# Minibinder design against a bacterial EVE domain-containing protein

The target is a bacterial EVE domain-containing protein.

Target sequence: MGKRWLVKTEPSEYSFSDLVRDERTRWDGVSNPLARKNLAAMTRGDEVLFYHTGGEKAVVGTARVGAAAGGEVELVAGAALPRPVGLAELKADKELARWELVRLPRLSVLPVTDGQWAAVMTKAKKAPKS

Starting binder sequence: SREEYEEMYEFLETLDLLELYSEAVSISEEVGKKKYKRLGKKAAKYYEAGDEEKVRAIYREMLEERIKELQ

In silico complex, binder last:
């Protein structure tokens, strides 16, 4: 049974384009205790949303967990989303109000439920209306 | 920003022990001032003791101080 996660990065330090170029990378430099606990729970094959912080504040692509042991995690590049899905759009969705992305803005590694994943993917396939 | 800290304050009562400690650690690292490092050390002590309400009180103090500083 695979789990799903979201990881955050500052794109000027390491972007989704960098992950695509590298094909895979170690996801290191994470010290926050909850983020470390989440990394330790990852297993090979888990699916990951890749999120850009800073001015972009958006989910931009997917990855998969490669090697994973004791909080030492490798991410393998997936695909860019059809469009980025911004944090403001996600915060506007009442069904996502309990998601750690909304409640814990400084947490850089967090779980994603099947419903949360589906919401992001559905939004990515549609132009934002309003 | 001050608005971000005010939003975090609104979620204060929804967080469990590890979530509270995680946020307290993040603020102590982000701000870098002595006051917040001292509060972070207190939070670690109460976290190790399993004292959720004391960790919550420390996190609340951090948020209130940041909101005041950013006025």

Nothing here has been measured: every structure and every effect on binding comes from computational prediction.

## The surface around target Arg103 and Leu104

The first design puts tryptophan in place of Phe11, a residue of the binder's first helix that rests against the target's Val102 and Arg103. Predicted binding is essentially unchanged, so the starting binder remains the incumbent, the best design so far. The larger ring keeps Arg103 and exchanges Val102 for target Ala97, apparently an even trade.

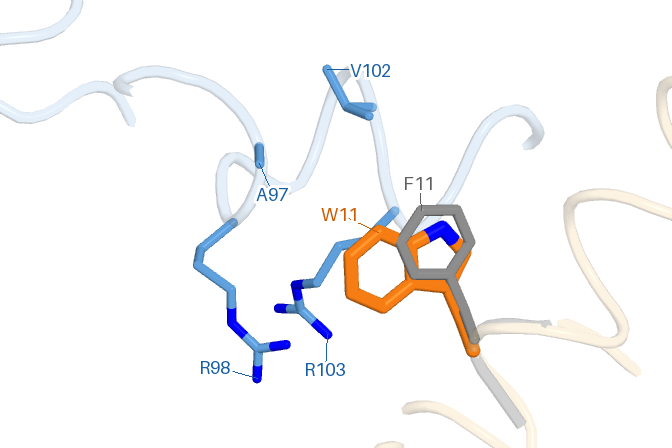
Tryptophan in place of binder Phe11, with the old side chain gray, the new one orange, and target Ala97, Val102 and Arg103 blue. Each close-up shows one of several predicted models, with close polar atoms joined by dashes; the text goes by what most predictions agree on, which may be fewer bonds.

Next come phenylalanine in place of Tyr5 and alanine in place of Glu19. The tyrosine hydrogen-bonds to target Arg106, while the glutamate, on the second helix, forms a salt bridge with target Arg103, touches Leu104 and sits near the like-charged Glu100. Predicted binding stays about the same, and neither substitution is kept. The binder shifts: Phe5 has no steady partner and Ala19 only grazes target Leu34. New contacts, including a backbone hydrogen bond between binder Glu7 and target Arg103, may offset the losses.

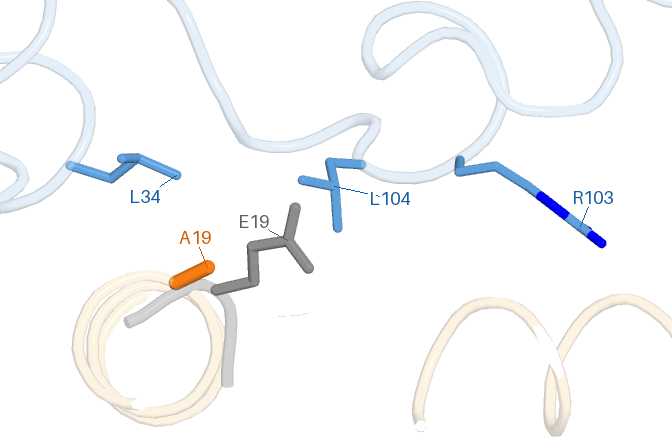
Alanine in place of binder Glu19, near target Leu34, Arg103 and Leu104.

The same contacts are at stake with valine in place of Tyr5 and arginine in place of Glu19. This is expected to be a much weaker binder, and it has no reliable placement on the target. Arginine brings a positive charge toward target Arg103, so repulsion is plausible, though the valine may contribute.

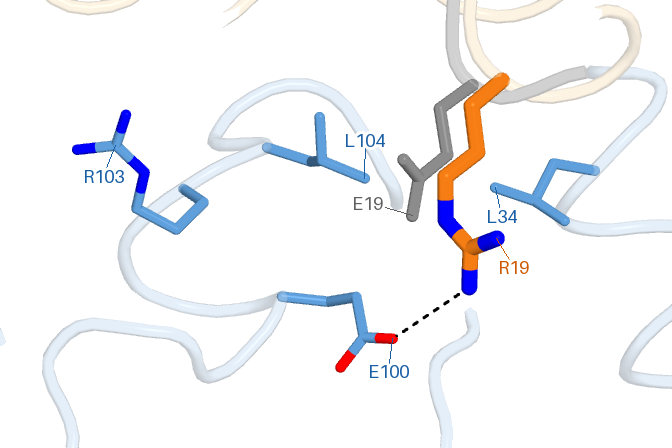
Arginine in place of binder Glu19, near target Glu100, Arg103 and Leu104.

Another design at these sites uses leucine in place of Tyr5 and isoleucine in place of Glu19. Predicted binding is reduced, and the bound arrangement is uncertain. Of these pairs, only the tolerated one keeps an aromatic ring at binder position 5, which may matter, as may alanine's small size at 19.

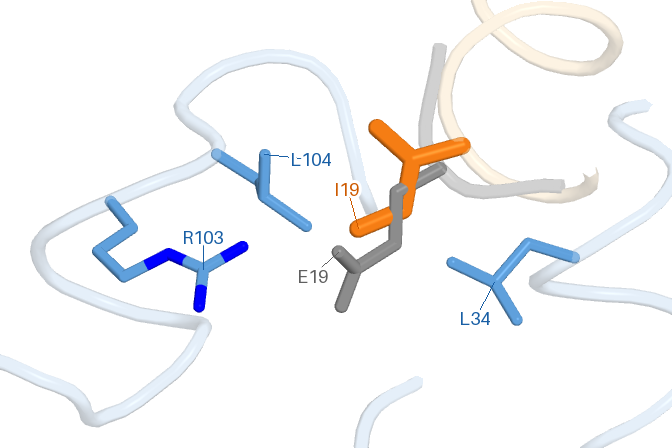
Isoleucine in place of binder Glu19, beside target Leu34, Arg103 and Leu104.

## The second helix and target Ser31 to Leu34

Further along the binder's second helix, tyrosine goes in place of Val25, which touches target Pro33, and phenylalanine in place of Ile27, which only brushes target Arg106. Predicted binding is stronger, and this design becomes the incumbent. Tyr25 lies across the target's Ser31, Asn32 and Pro33 and hydrogen-bonds to Ser31, while Phe27 leans on Arg106. Binder Glu23 gains a hydrogen bond to that arginine's backbone, although binder Tyr5 stops packing against it. The rings probably cover more surface, but neither can be credited alone.

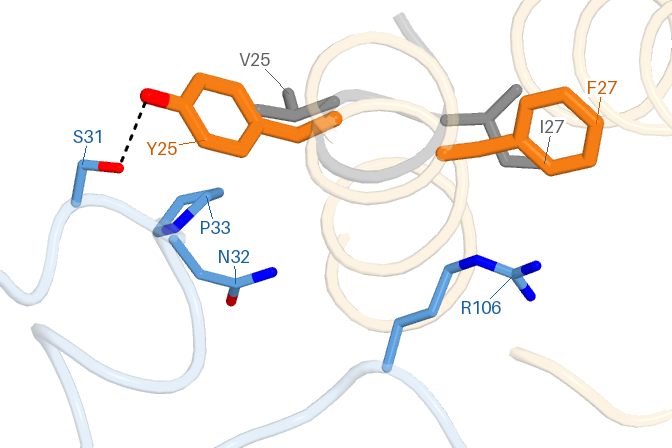
Tyrosine in place of binder Val25 and phenylalanine in place of Ile27, with target Ser31, Asn32, Pro33 and Arg106.

The following design has lysine in place of Ser22 and arginine in place of Glu30. The serine hydrogen-bonds to target Asn32 and nestles against Leu34, and the glutamate pairs with target Arg106. The result is a large predicted loss, with no dependable model of the complex. Lysine may be too long for the serine's niche, and arginine would face a like charge.

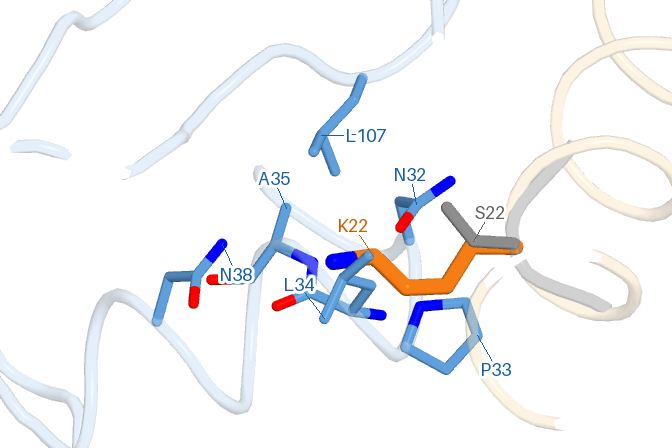
Lysine in place of binder Ser22, overlaid on the incumbent's pose near target Asn32, Pro33 and Leu34.

Phenylalanine in place of Leu18, which lies against the target's Leu34 and Lys37, is combined with aspartate in place of Glu19, the partner of target Arg103. Predicted binding is far weaker, and the binder's position is unresolved. The ring may fit poorly, or the shorter acid may hold its charge in an awkward spot.

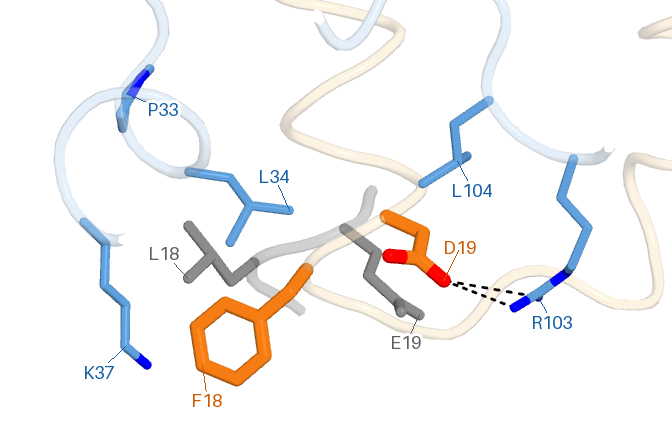
Phenylalanine in place of binder Leu18 and aspartate in place of Glu19, with target Leu34, Lys37 and Arg103.

## Along target Arg103 to Leu107

Glutamine in place of Phe11, the ring against target Val102 and Arg103, comes with lysine in place of Glu61, a fourth-helix residue with no stable target contact. Predicted binding is improved, and both are carried forward. Gln11 only skims Arg103, and Lys61 also lacks a steady partner. Elsewhere, binder Tyr5 regains its packing against target Arg106, and binder Ser22 hydrogen-bonds to the backbone of target Leu34. The substituted residues' own contacts do not explain the gain.

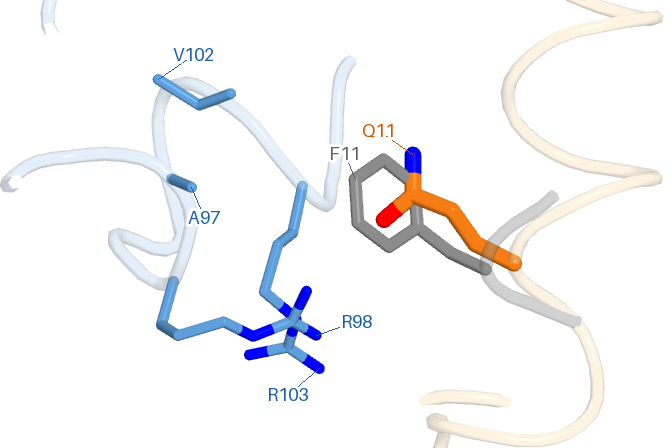
Glutamine in place of binder Phe11, near target Ala97, Val102 and Arg103.

A single substitution, methionine in place of Glu30, changes the binder residue that forms a salt bridge with target Arg106. It is expected to reduce affinity and is dropped. Methionine still lies along the arginine but cannot pair with its charge, which suggests that the carboxylate matters here. Binder Thr14 gains a backbone hydrogen bond with target Arg103, while binder Ser22 loses its bond to target Leu34.

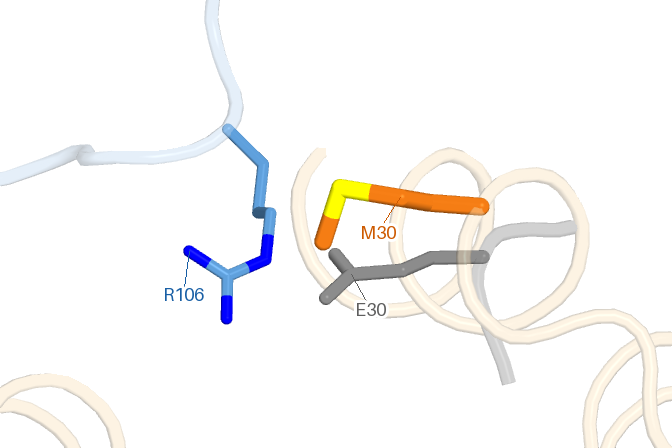
Methionine in place of binder Glu30, beside target Arg106.

The next design carries valine in place of Leu15, in the loop after the first helix, and methionine in place of Glu23. Both original residues touch target Leu104, and the glutamate also hydrogen-bonds to the backbone of target Arg106. Predicted binding is greatly reduced. Val15 hardly reaches the target, and Met23 contacts target Leu104, Arg106 and Leu107 without the hydrogen bond. Binder Phe27 also leaves Arg106. The new nonpolar contacts seem unable to make up for these losses.

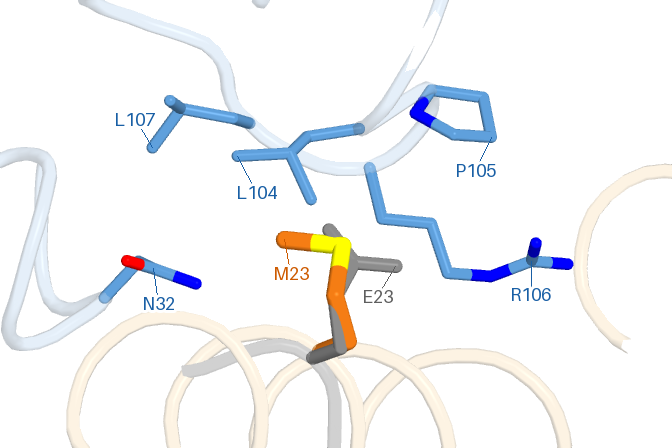
Methionine in place of binder Glu23, among target Asn32, Leu104, Arg106 and Leu107.

## Between target Asn32 and Arg106

Leucine in place of Ser22 alters the binder residue hydrogen-bonded to the target's Asn32 and Leu34, and tyrosine in place of Phe27 adds a hydroxyl to the ring on target Arg106. A much weaker binder is expected, and no trustworthy pose emerges. Leucine is bulkier than serine and has no hydroxyl, a likely difficulty, although the tyrosine's effect is not separated.

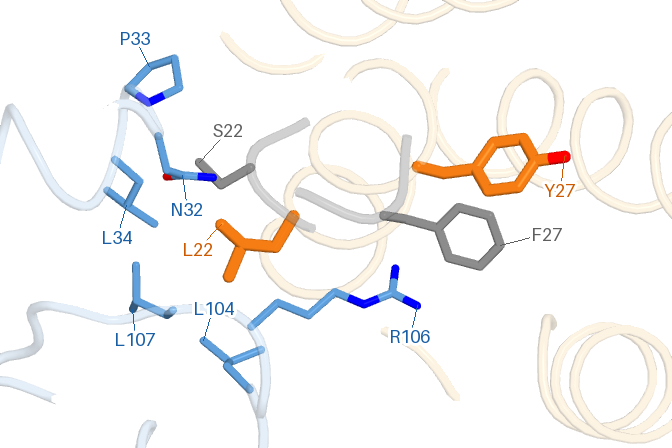
Leucine in place of binder Ser22 and tyrosine in place of Phe27, with target Asn32, Leu34 and Arg106.

Aspartate in place of Glu19 returns, now with valine in place of Ser22, affecting the salt bridge to target Arg103 and the hydrogen bonds to target Asn32 and Leu34. The predicted loss is large, and the contacts cannot be read reliably. Even valine may crowd the serine's site, but the aspartate could equally be responsible.

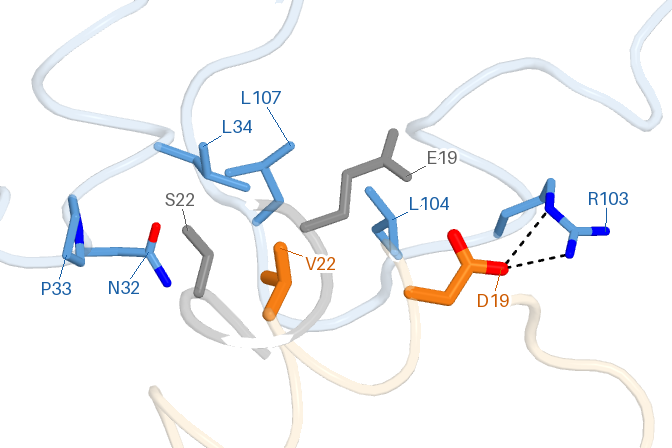
Valine in place of binder Ser22 and aspartate in place of Glu19, with target Asn32, Leu34 and Arg103.

Histidine in place of Phe27 is paired with alanine in place of Tyr59, on the fourth helix. The phenylalanine rests on target Arg106, which the tyrosine only just reaches. Predicted binding is much weaker, with the docking left uncertain. Removing both large rings may deprive the arginine of a surface or loosen the binder's own helical packing.

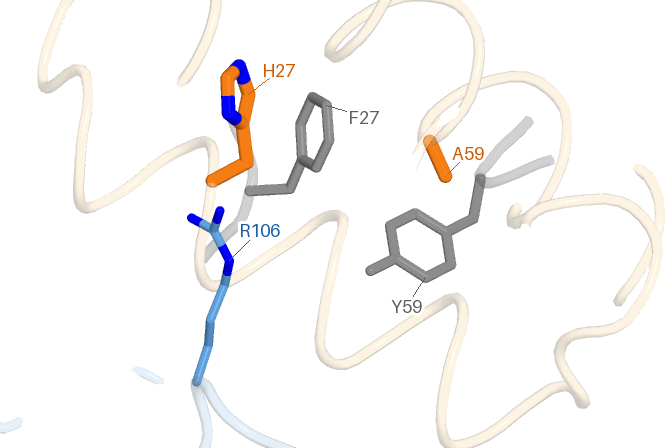
Histidine in place of binder Phe27 and alanine in place of Tyr59, near target Arg106.

With tryptophan in place of Tyr25, the binder changes the ring that covers target Ser31 to Pro33 and hydrogen-bonds to Ser31. Predicted binding is weaker, so tyrosine stays. Tryptophan covers the same residues without the hydrogen bond. Binder Ser22 also loses its bond to target Leu34, and binder Phe27 its contact with target Arg106. Tyrosine's hydroxyl and narrower shape probably suit this partly polar stretch better.

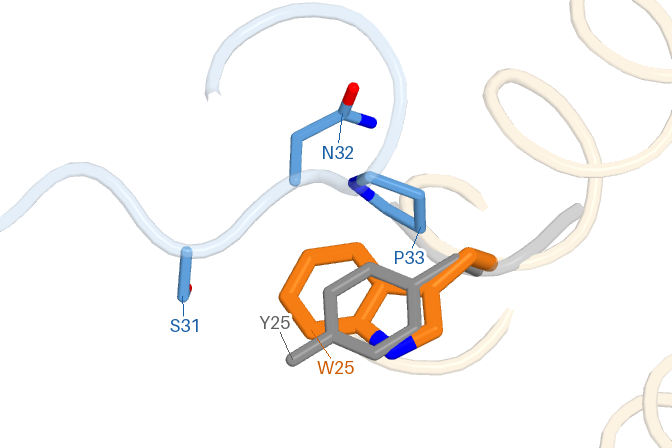
Tryptophan in place of binder Tyr25, over target Ser31, Asn32 and Pro33.

## Target Lys91 and the Arg106 loop

Arginine in place of Glu7 and lysine in place of Glu23 reverse two binder charges. Glu7 forms a salt bridge with target Lys91, and Glu23 engages target Leu104 and the Arg106 backbone. The pair is expected to reduce affinity sharply, and no credible complex is modelled. Repulsion from this basic surface is a reasonable inference.

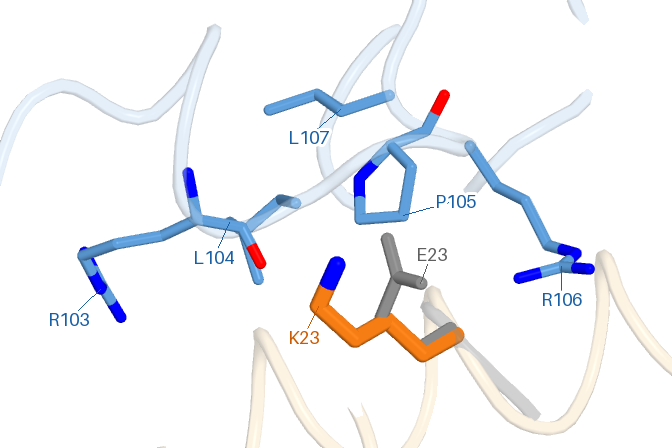
Lysine in place of binder Glu23, overlaid on the incumbent's pose near target Arg103, Leu104 and Arg106.

Another design has glutamine in place of Glu7 and aspartate in place of Glu19, the partners of target Lys91 and Arg103 respectively. Predicted binding is far weaker, again without a settled pose. Glutamine cannot form a salt bridge, and every design with Asp19 has fared poorly, though that substitution never appears alone.

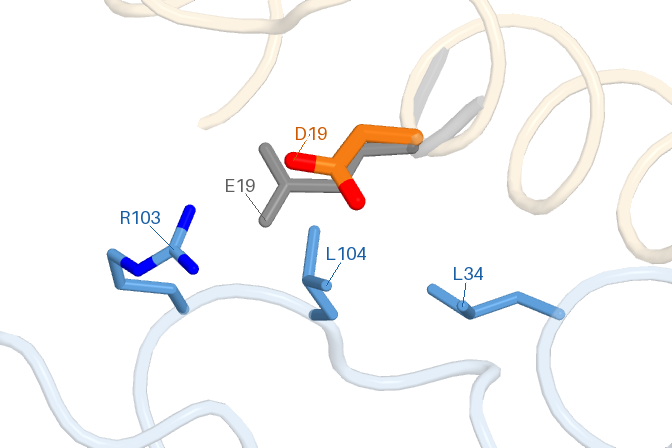
Aspartate in place of binder Glu19, near target Leu34, Arg103 and Leu104.

On the first helix, serine goes in place of Met8, which in the incumbent lies against the target's Leu104 and Pro105. This brings a predicted gain and a new incumbent. Ser8 hydrogen-bonds to target Arg106, binder Glu23 now packs against that arginine, and binder Ser26 bonds to its backbone. Binder Thr14 adds a backbone hydrogen bond with target Arg103. In exchange, binder Leu18 leaves target Pro33 and binder Ser22 loses its bond to target Leu34. The small polar side chain may let the target loop settle closer.

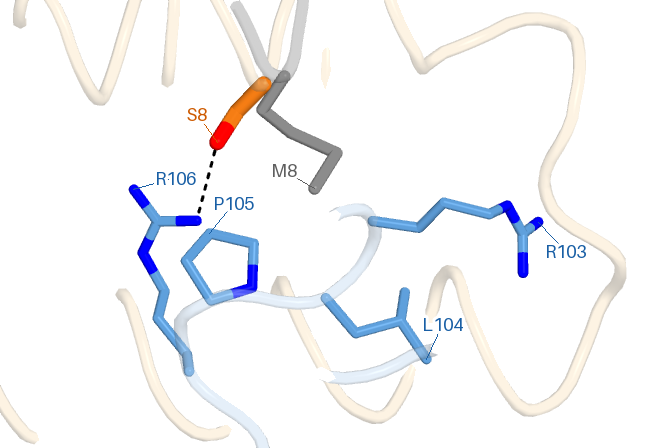
Serine in place of binder Met8, beside target Leu104, Pro105 and Arg106.

## The binder's loop and second helix

Alanine in place of Leu15 shortens the side chain touching target Leu104, while proline in place of Ser26 replaces a residue hydrogen-bonded to target Asn32 and Arg106. This is expected to be a far weaker binder, and its placement is unreliable. Proline lacks the hydroxyl and probably distorts the helix, and alanine may leave a gap.

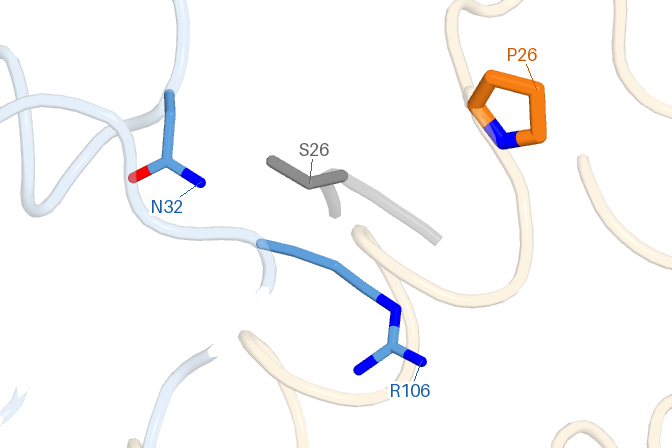
Proline in place of binder Ser26, overlaid on the incumbent's pose with target Asn32 and Arg106.

Methionine in place of Leu15 is then combined with lysine in place of Tyr21, at sites touching target Leu104 and Pro33 respectively. The pair is expected to enhance affinity, and both are kept. Each new residue retains its predecessor's partner. Binder Ser22 trades its side-chain hydrogen bond with target Asn32 for one with the Leu34 backbone, and binder Ser26 loses its bond to the backbone of target Arg106. Flexible side chains may fit more easily, but the contacts offer no clear explanation.

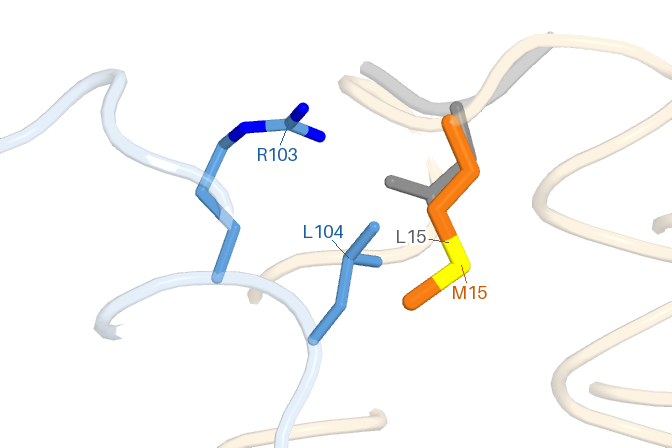
Methionine in place of binder Leu15, near target Arg103 and Leu104.

## The whole interface

This last incumbent is the best design overall, with much stronger predicted binding than the start and a confidently modelled interface. Its substituted residues are Ser8, Gln11, Met15, Lys21, Tyr25, Phe27 and Lys61.

Final binder sequence: SREEYEESYEQLETMDLLELKSEAYSFSEEVGKKKYKRLGKKAAKYYEAGDEEKVRAIYRKMLEERIKELQ

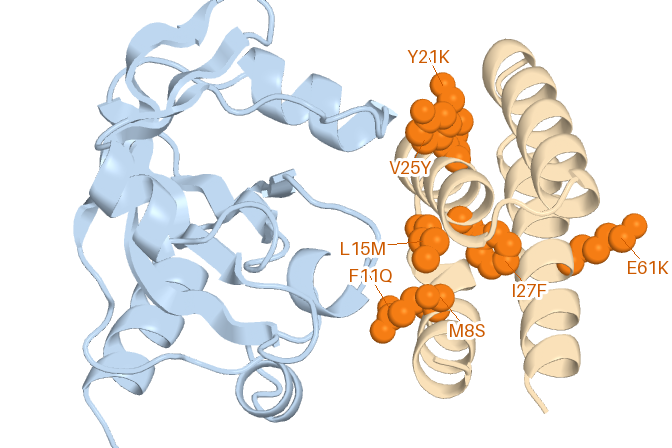
The final complex, with the target pale blue, the binder pale orange and the side chains that differ from the start as orange spheres.

The predictions favor a binder that surrounds target Arg106 with polar and acidic groups: serines at binder positions 8 and 26 and glutamates at 23 and 30, with an aromatic ring at 5 alongside. Glutamates at 7 and 19 pair with the target's Lys91 and Arg103, although alanine at 19 is tolerated together with phenylalanine at 5. Binder Thr14 also hydrogen-bonds to Arg103, and position 11 need not be aromatic.

Against target Ser31 to Leu34, the predictions favor a small serine at binder position 22, tyrosine over tryptophan at 25, and leucine at 18, with lysine acceptable at 21. Methionine or leucine at 15 covers target Leu104. Binder Phe27 is retained but is not among the final contacts, so its role is uncertain.

The models argue against positive charges facing the target's basic residues, larger side chains at binder position 22, shorter ones at 15, aspartate at 19 and proline within the second helix. All of these warnings rest on paired substitutions, so the preferences for binder Ser8, Tyr25 and Glu30, each compared through a single substitution, have the most direct support.